# Designing a nanobody against a Vibrio GGDEF domain-containing protein

The target is a GGDEF domain-containing protein from Vibrio: RTQGIDFHVAILDLDNFKSLNDRFGHDAGDKSLIHAVNTIKSHLLDCDLLARVGGEEFAIVLRSRSSQQALDTLETIRNALETTTVQHSGCDMSFTASIGVPQVCRLDASFEPLVKRADLALYKAKETGRNRVEFHIGEER

The starting nanobody, numbered sequentially like the target, is: QVQLQESGGGLVQAGGSLRLSCAVSGISASEYDLYWYRQAPGKQRELVAIIYSSGRTKYADSAKGRFTISRDNTKNTVYLQMDNLKPEDTAVYYCNAKVDFIHYWGQGTQVTVSS

Folding the sequences together gives this model.
Amino acid sequence: RTQGIDFHVAILDLDNFKSLNDRFGHDAGDKSLIHAVNTIKSHLLDCDLLARVGGEEFAIVLRSRSSQQALDTLETIRNALETTTVQHSGCDMSFTASIGVPQVCRLDASFEPLVKRADLALYKAKETGRNRVEFHIGEER
Amino acid sequence: QVQLQESGGGLVQAGGSLRLSCAVSGISASEYDLYWYRQAPGKQRELVAIIYSSGRTKYADSAKGRFTISRDNTKNTVYLQMDNLKPEDTAVYYCNAKVDFIHYWGQGTQVTVSS
Repeated sequence: RTQGIDFHVAILDLDNFKSLNDRFGHDAGDKSLIHAVNTIKSHLLDCDLLARVGGEEFAIVLRSRSSQQALDTLETIRNALETTTVQHSGCDMSFTASIGVPQVCRLDASFEPLVKRADLALYKAKETGRNRVEFHIGEER
Repeated sequence: QVQLQESGGGLVQAGGSLRLSCAVSGISASEYDLYWYRQAPGKQRELVAIIYSSGRTKYADSAKGRFTISRDNTKNTVYLQMDNLKPEDTAVYYCNAKVDFIHYWGQGTQVTVSS
């Protein structure tokens, strides 16, 4: 019997990224993506993973911590994006992110079902005002 | 053009109070998110408080329970009420407005808390 592997998946999407690109150009968008990556990585452990899964979407895998510690880490990341700035063309810019957290299911055999449930939570985060962490409520086990 | 001017800084003894003001021009202070940051000597600039366009507020842990951010729309002015001041609150305090994605900064006002 394998020991349970304690990991937590989240999907992070940058809020209003199309509007940022449309108003300030793709260079601003690229700098914002780099800032987001650097900010997220600064709150991760070496065992954690960050992957870009879309134009402004990122998957985060957090390990070696409890569910509450994982949520605290995600909220810290969300807050850091909100409160730090990136330089573009002599201006200080900032943006926010919405984060969806899936309920883990024992039937999950791969990463993709977790991402789909995280997307549902992410949709709820965007629907309820953006700039937040939402958890997909589901049955344990 | 968006301009922000801080005032109200000065020297105060520990345990005392100060109210900082930030006069906003070029935009309506009620329509945008407004921030107070501070920077102590040799340290990075850090967030102190936010007042969102909705009126909701948020505080850094170091400010919770002691500082209050507020806004007077008739004067187009944002305030930071600082109570129970401590020597570690000594810093230059900056007002900041976020217009869409762009931050505009004031020049800062010095707050010095003596023991």

All structures and binding changes here are computed predictions, and none has been confirmed by measurement.

## Binder positions facing the target's E82 and S94

The first mutant is Y52G, in the binder's CDR2, where the tyrosine packs against the target's E82 and hydrogen-bonds to it. Is the result predicted to be a better or a worse binder?

A worse one, so the starting design remains the running best. The mutant has no reliable modelled pose, but glycine has no side chain to offer E82, which probably costs it an anchor.

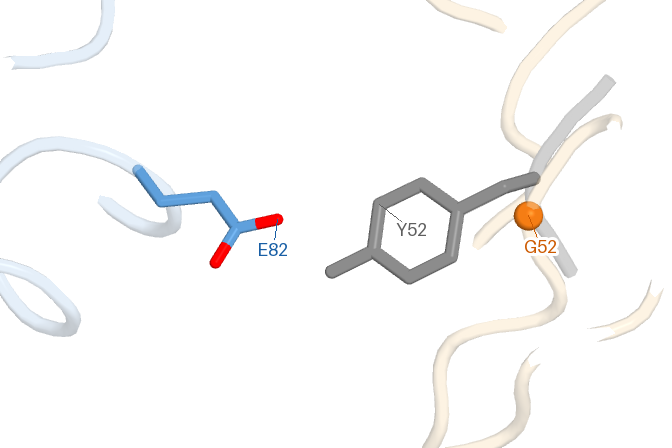
Y52G beside the target's E82, with the old side chain gray, the new residue orange and the target blue. The close-ups each come from a single predicted structure, whose polar contacts are dashed; only those that persist from model to model count as bonds in the text.

Y52H/K98R changes that same tyrosine along with a CDR3 lysine that hydrogen-bonds to the target's S94. Would this mutant be expected to bind less well than the running best?

No, it is predicted to bind far better, and both mutations are carried forward. H52 keeps a hydrogen bond to E82, while R98 bonds to both the side chain and the backbone of S94. The binder's Y35 now packs and hydrogen-bonds with E82, although its D33 also comes near that like charge. A smaller ring at 52 may let CDR1 approach, and arginine offers more donors than lysine, but neither mutation can be credited alone.

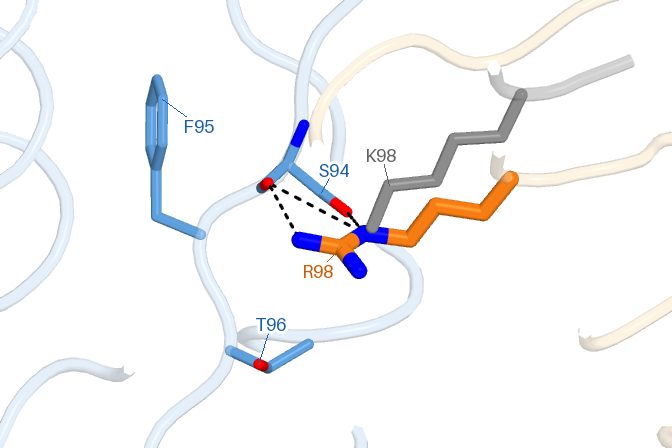
K98R with the target's S94, F95 and T96.

## The CDR3 tip and the edge of CDR2

I102Y replaces a CDR3 isoleucine that rests against the target's F24, C91 and M93. Does the modelled binder attach better than before?

No, it is predicted to attach far less well. Tyrosine keeps those partners and reaches the target's H88, but the binder's R98 loses both hydrogen bonds to S94. The bulkier side chain may push the loop out of position, so an extra contact need not be a gain.

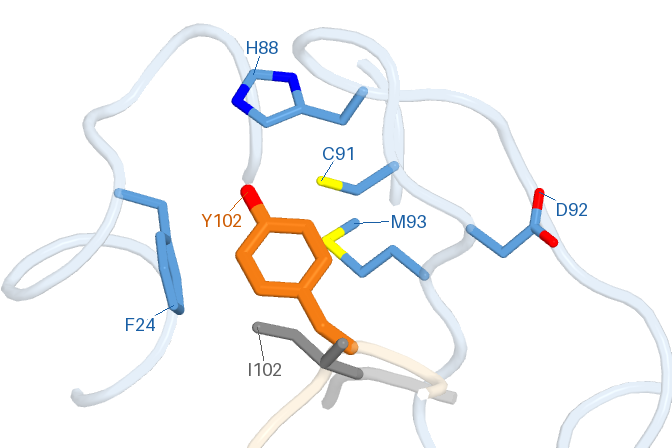
I102Y among the target's F24, H88, C91, D92 and M93.

R56I alters a CDR2 arginine that makes no lasting contact with the target. Does it reduce the predicted affinity?

No, it raises it, and R56I joins the running best. Isoleucine makes no lasting contact either, so the contacts do not explain the gain.

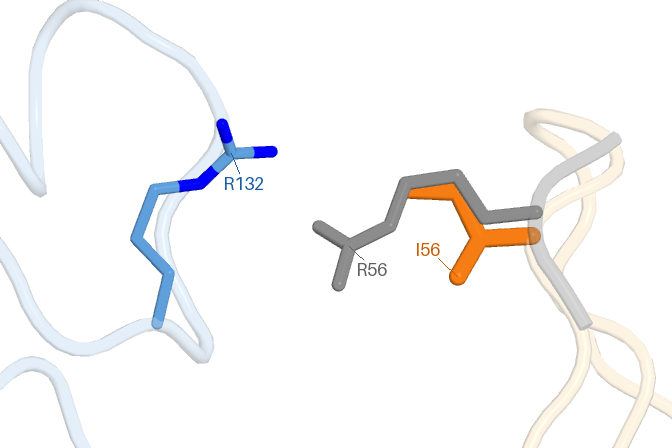
R56I and the target's R132.

I102F returns to the isoleucine that touches the target's F24, C91 and M93. Should we expect a better or a worse binder?

The prediction is a worse binder, and I102 stays. Phenylalanine touches the same residues, so the contacts show no obvious cause. Since tyrosine also loses, this greasy patch probably suits a compact, branched side chain better than a ring.

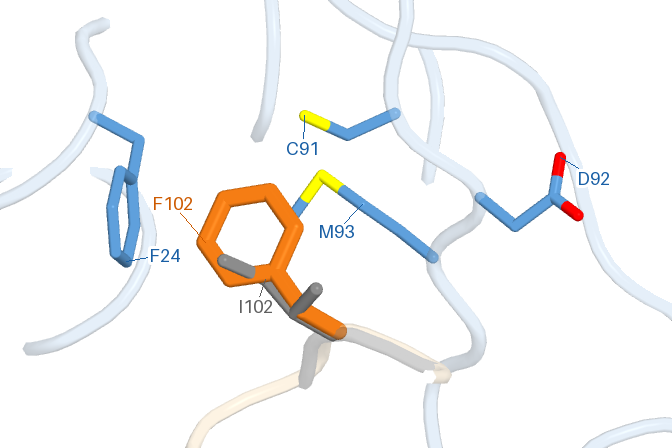
I102F with the target's F24, C91, D92 and M93.

## CDR1 beside the target's E82

D33N changes the CDR1 aspartate whose negative charge lies close to the target's E82. Would the mutant be expected to bind less well than the running best?

No, it is predicted to bind better, and D33N is kept. N33 hydrogen-bonds to E82, and the binder's Y35 gains packing against the target's T83. Asparagine is nearly the same shape as aspartate but is neutral and can donate a hydrogen bond, so it likely turns a repulsion into an attraction.

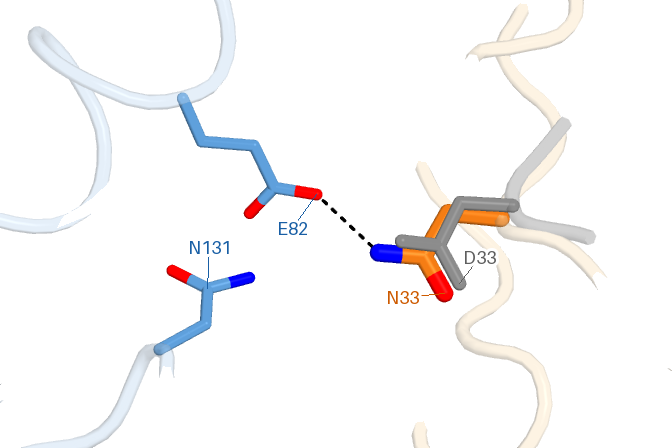
D33N near the target's E82 and N131.

## The hydrophobic patch around the target's L20

In the running best, the binder's F101 lies against the target's N16, L20, F24 and M93, and its backbone bonds to that of S94. After F101L, does the modelled binder attach better?

No, it is predicted to attach far less well. Leucine keeps the backbone bond but packs only against L20, and the neighbouring binder residue D100 loses its packing and salt bridge with the target's R23. Being hydrophobic seems insufficient here, as leucine apparently cannot span the surface that the ring covers.

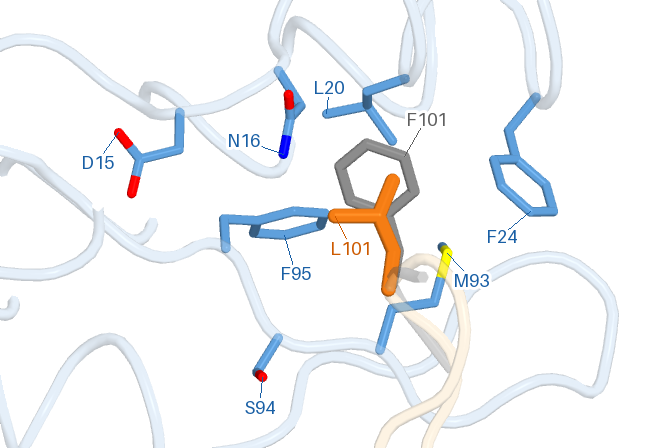
F101L among the target's N16, L20, F24, M93 and S94.

## CDR2 against the target's helix

I50L/H52K changes two CDR2 residues: I50, which sits against the target's T83, and H52, which now both packs and hydrogen-bonds with E82. Does the pair reduce the predicted affinity?

Yes, greatly. L50 only grazes the target's N79 and T83, while K52 loses the E82 contacts and ends up near the target's positive R78. Looser packing and charge repulsion may both contribute, and this mutant cannot separate them.

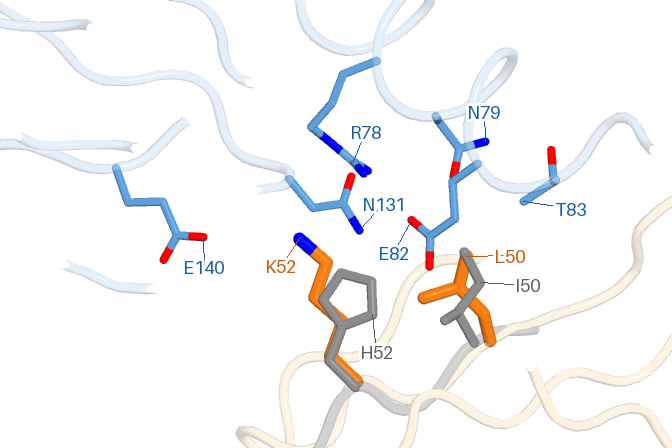
I50L/H52K with the target's R78, N79, E82 and T83.

H52L changes only the histidine that packs and bonds with the target's E82. Is this predicted to make a better or a worse binder?

A far worse one. Leucine hardly reaches E82, and the binder's I50 loses its contact with T83. A hydrocarbon side chain cannot hydrogen-bond to a carboxylate, which probably loosens this side of the interface.

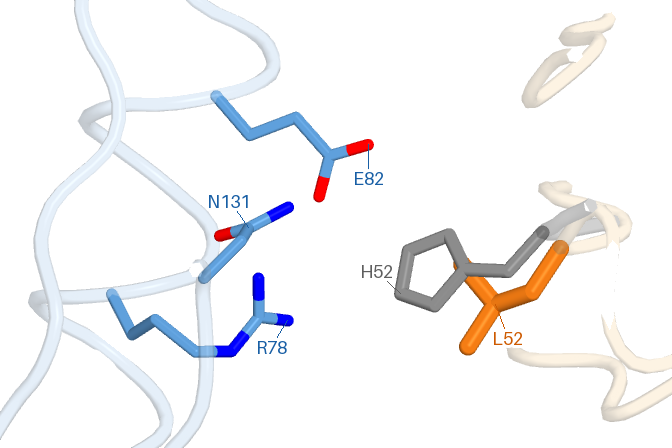
H52L near the target's R78, E82 and N131.

## CDR3 along the target's strand, and its CDR2 partners

The binder's H103, in CDR3, packs against the target's T85, D92, M93 and S94. It hydrogen-bonds to S94 and to the backbone of E82, and pairs backbone to backbone with D92. Would H103Q be expected to bind less well than the running best?

Yes, far less well, and the prediction settles on no dependable pose. Glutamine can form hydrogen bonds, but it may lack the flat, rigid shape needed to pack and bond here at once.

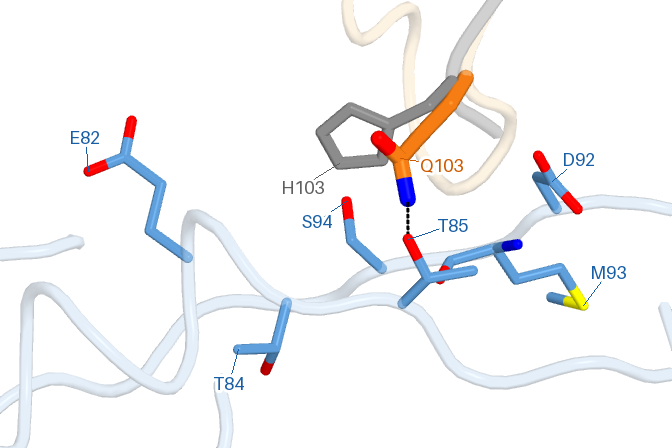
H103Q with the target's E82, T85, D92, M93 and S94.

F101V/H103G shrinks both the ring lying on the target's L20, F24 and M93 and the histidine lying along D92 to S94. Does the modelled binder attach better afterwards?

No, it is predicted to attach far less well, and its placement is uncertain. Much of CDR3's packing surface is gone and glycine may make the loop floppier, though each mutation's share is unknown.

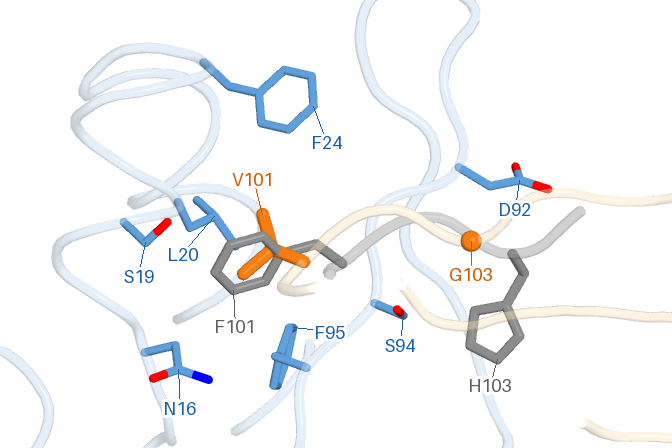
F101V/H103G with the target's N16, L20, F24, D92 and S94.

H52R/H103R replaces both histidines, one bonded to the side chain of the target's E82 and the other to its backbone and to S94. Does this reduce the predicted affinity?

Yes, sharply, and no trustworthy pose emerges. The nearby acids E82 and D92 might seem to invite arginine, but long, charged side chains may fit poorly where compact rings sat. Either mutation could be responsible, or both.

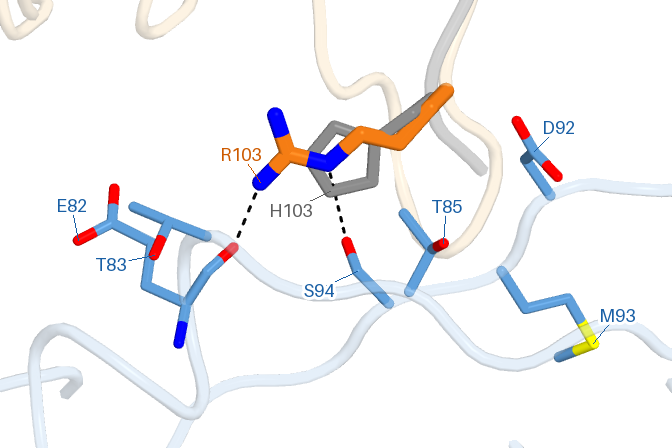
H103R beside the target's E82, T85, D92 and S94.

K58N/H103G removes the histidine's side chain from the target's strand and changes a CDR2 lysine that forms a salt bridge with the target's E75 while lying near R78. Should we expect a better or a worse binder?

A far worse binder is predicted, again without a clear pose. Any relief from repulsion by R78 is presumably outweighed by the lost salt bridge, the lost histidine or both. This says little about K58 alone.

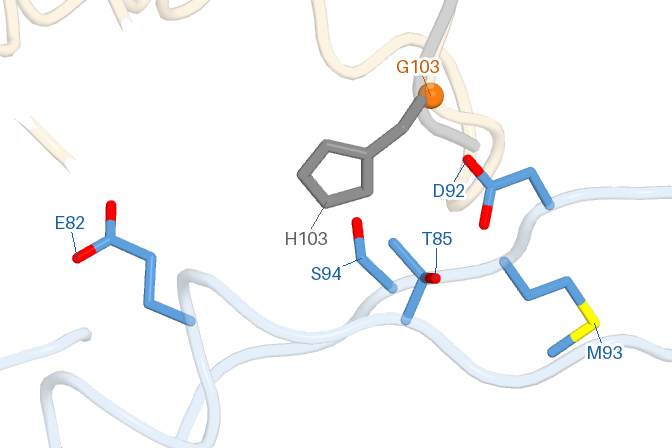
H103G with the target's E82, T85, D92, M93 and S94.

H52R by itself replaces the histidine that packs and bonds with the target's E82. Would it be expected to bind less well than the running best?

Yes, less well. R52 forms a salt bridge with E82 and a hydrogen bond to the backbone of the target's N131, but it gives up the packing on E82 and sits close to R78. As with lysine, a positive charge aimed at E82 probably pays a price for the positive residue nearby.

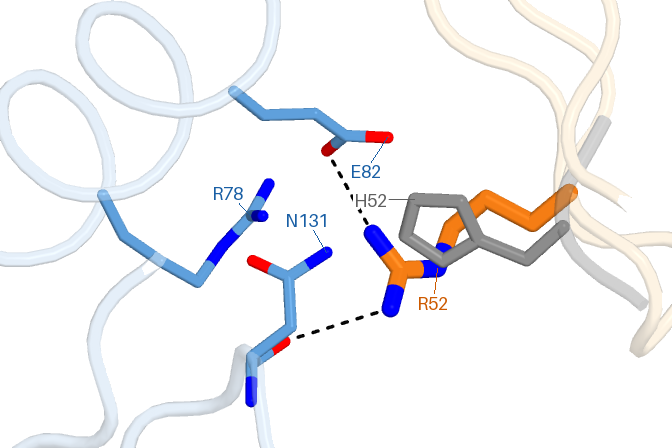
H52R among the target's R78, E82 and N131.

I50T/H103Y changes the isoleucine resting on the target's T83 and the histidine lying against T85 and D92 to S94. Does the modelled binder attach better than before?

No, it is predicted to attach far less well, with no pose firm enough to read contacts from. Threonine offers less hydrophobic surface and tyrosine may be too large for the histidine's place, but the two effects cannot be told apart.

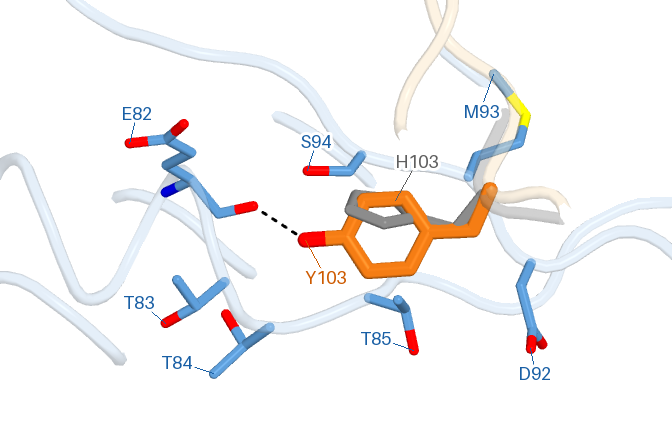
H103Y with the target's E82, T83, T85, D92 and S94.

H103K alone replaces the ring that hydrogen-bonds to the target's S94 and E82 backbone. Does it reduce the predicted affinity?

Yes, by a wide margin. Lysine keeps the backbone pairing with D92 and the packing along D92 to S94, but its side chain bonds to the target's T85 and T83 backbone instead. The binder's R98 gains packing on S94, yet Y35 and I50 lose their packing on T83, and H52 loses its hydrogen bond to E82. Histidine thus seems to help seat the binder against the strand and the helix together.

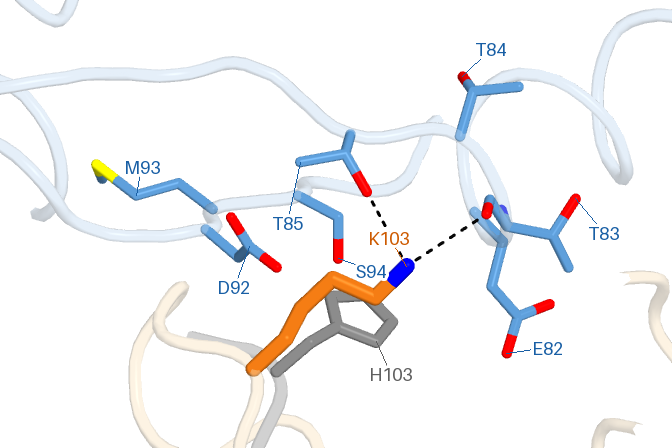
H103K among the target's E82, T83, T85, D92 and S94.

## Position 101 and the target's L20 and F24

F101S puts a small polar residue in place of the ring that covers the target's N16, L20, F24 and M93. Is the mutant predicted to be a better or a worse binder?

A far worse one. Serine keeps only the backbone bond to S94, and the binder's H52 also loses its packing on E82. As with leucine, the backbone bond apparently cannot make up for the missing ring.

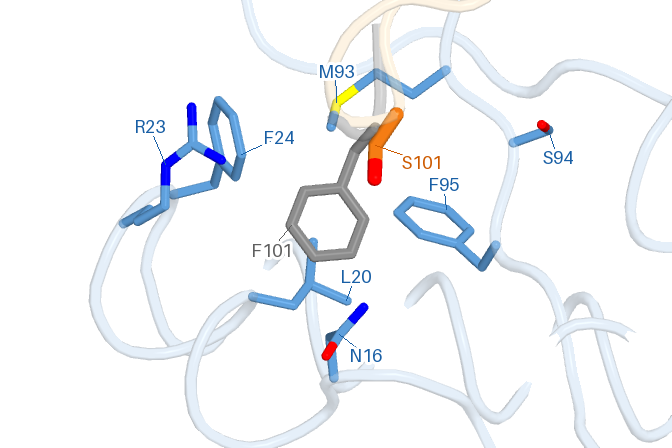
F101S with the target's N16, L20, F24, M93 and S94.

## What this target wants from a binder

The best design overall carries D33N/Y52H/R56I/K98R. It has a confidently modelled interface and is predicted to bind far better than the start.

Its sequence is: QVQLQESGGGLVQAGGSLRLSCAVSGISASEYNLYWYRQAPGKQRELVAIIHSSGITKYADSAKGRFTISRDNTKNTVYLQMDNLKPEDTAVYYCNARVDFIHYWGQGTQVTVSS

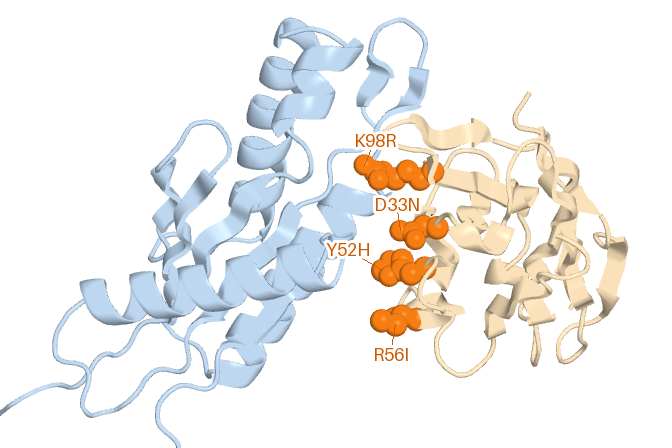
The final complex, with the target pale blue, the binder pale orange and the side chains that differ from the start shown as orange spheres.

The predictions favor keeping the binder's CDR3 closely fitted to the target. That means the ring of F101 across L20, F24 and M93, the compact I102 beside it, and H103 bridging the D92 to S94 strand and the backbone of E82. Smaller side chains at 101, aromatic rings at 102 and every replacement tried at 103 are disfavored.

Around the target's E82, the predictions favor hydrogen-bond donors without a fixed charge, as supplied by the binder's N33, Y35 and H52. They argue against an acid at 33, and at 52 against glycine, leucine or a long positive side chain that approaches the target's R78.

The favored design also has R98 bonding to the target's S94, I50 against T83 and K58 paired with E75, although none of these positions is tested alone. The binder's D100 meets the target's R23, and its framework residues Y37 and L47 (at T83) and W105 (at D92) add contacts that no mutant probes. Isoleucine is favored over arginine at 56 for reasons the contacts do not reveal.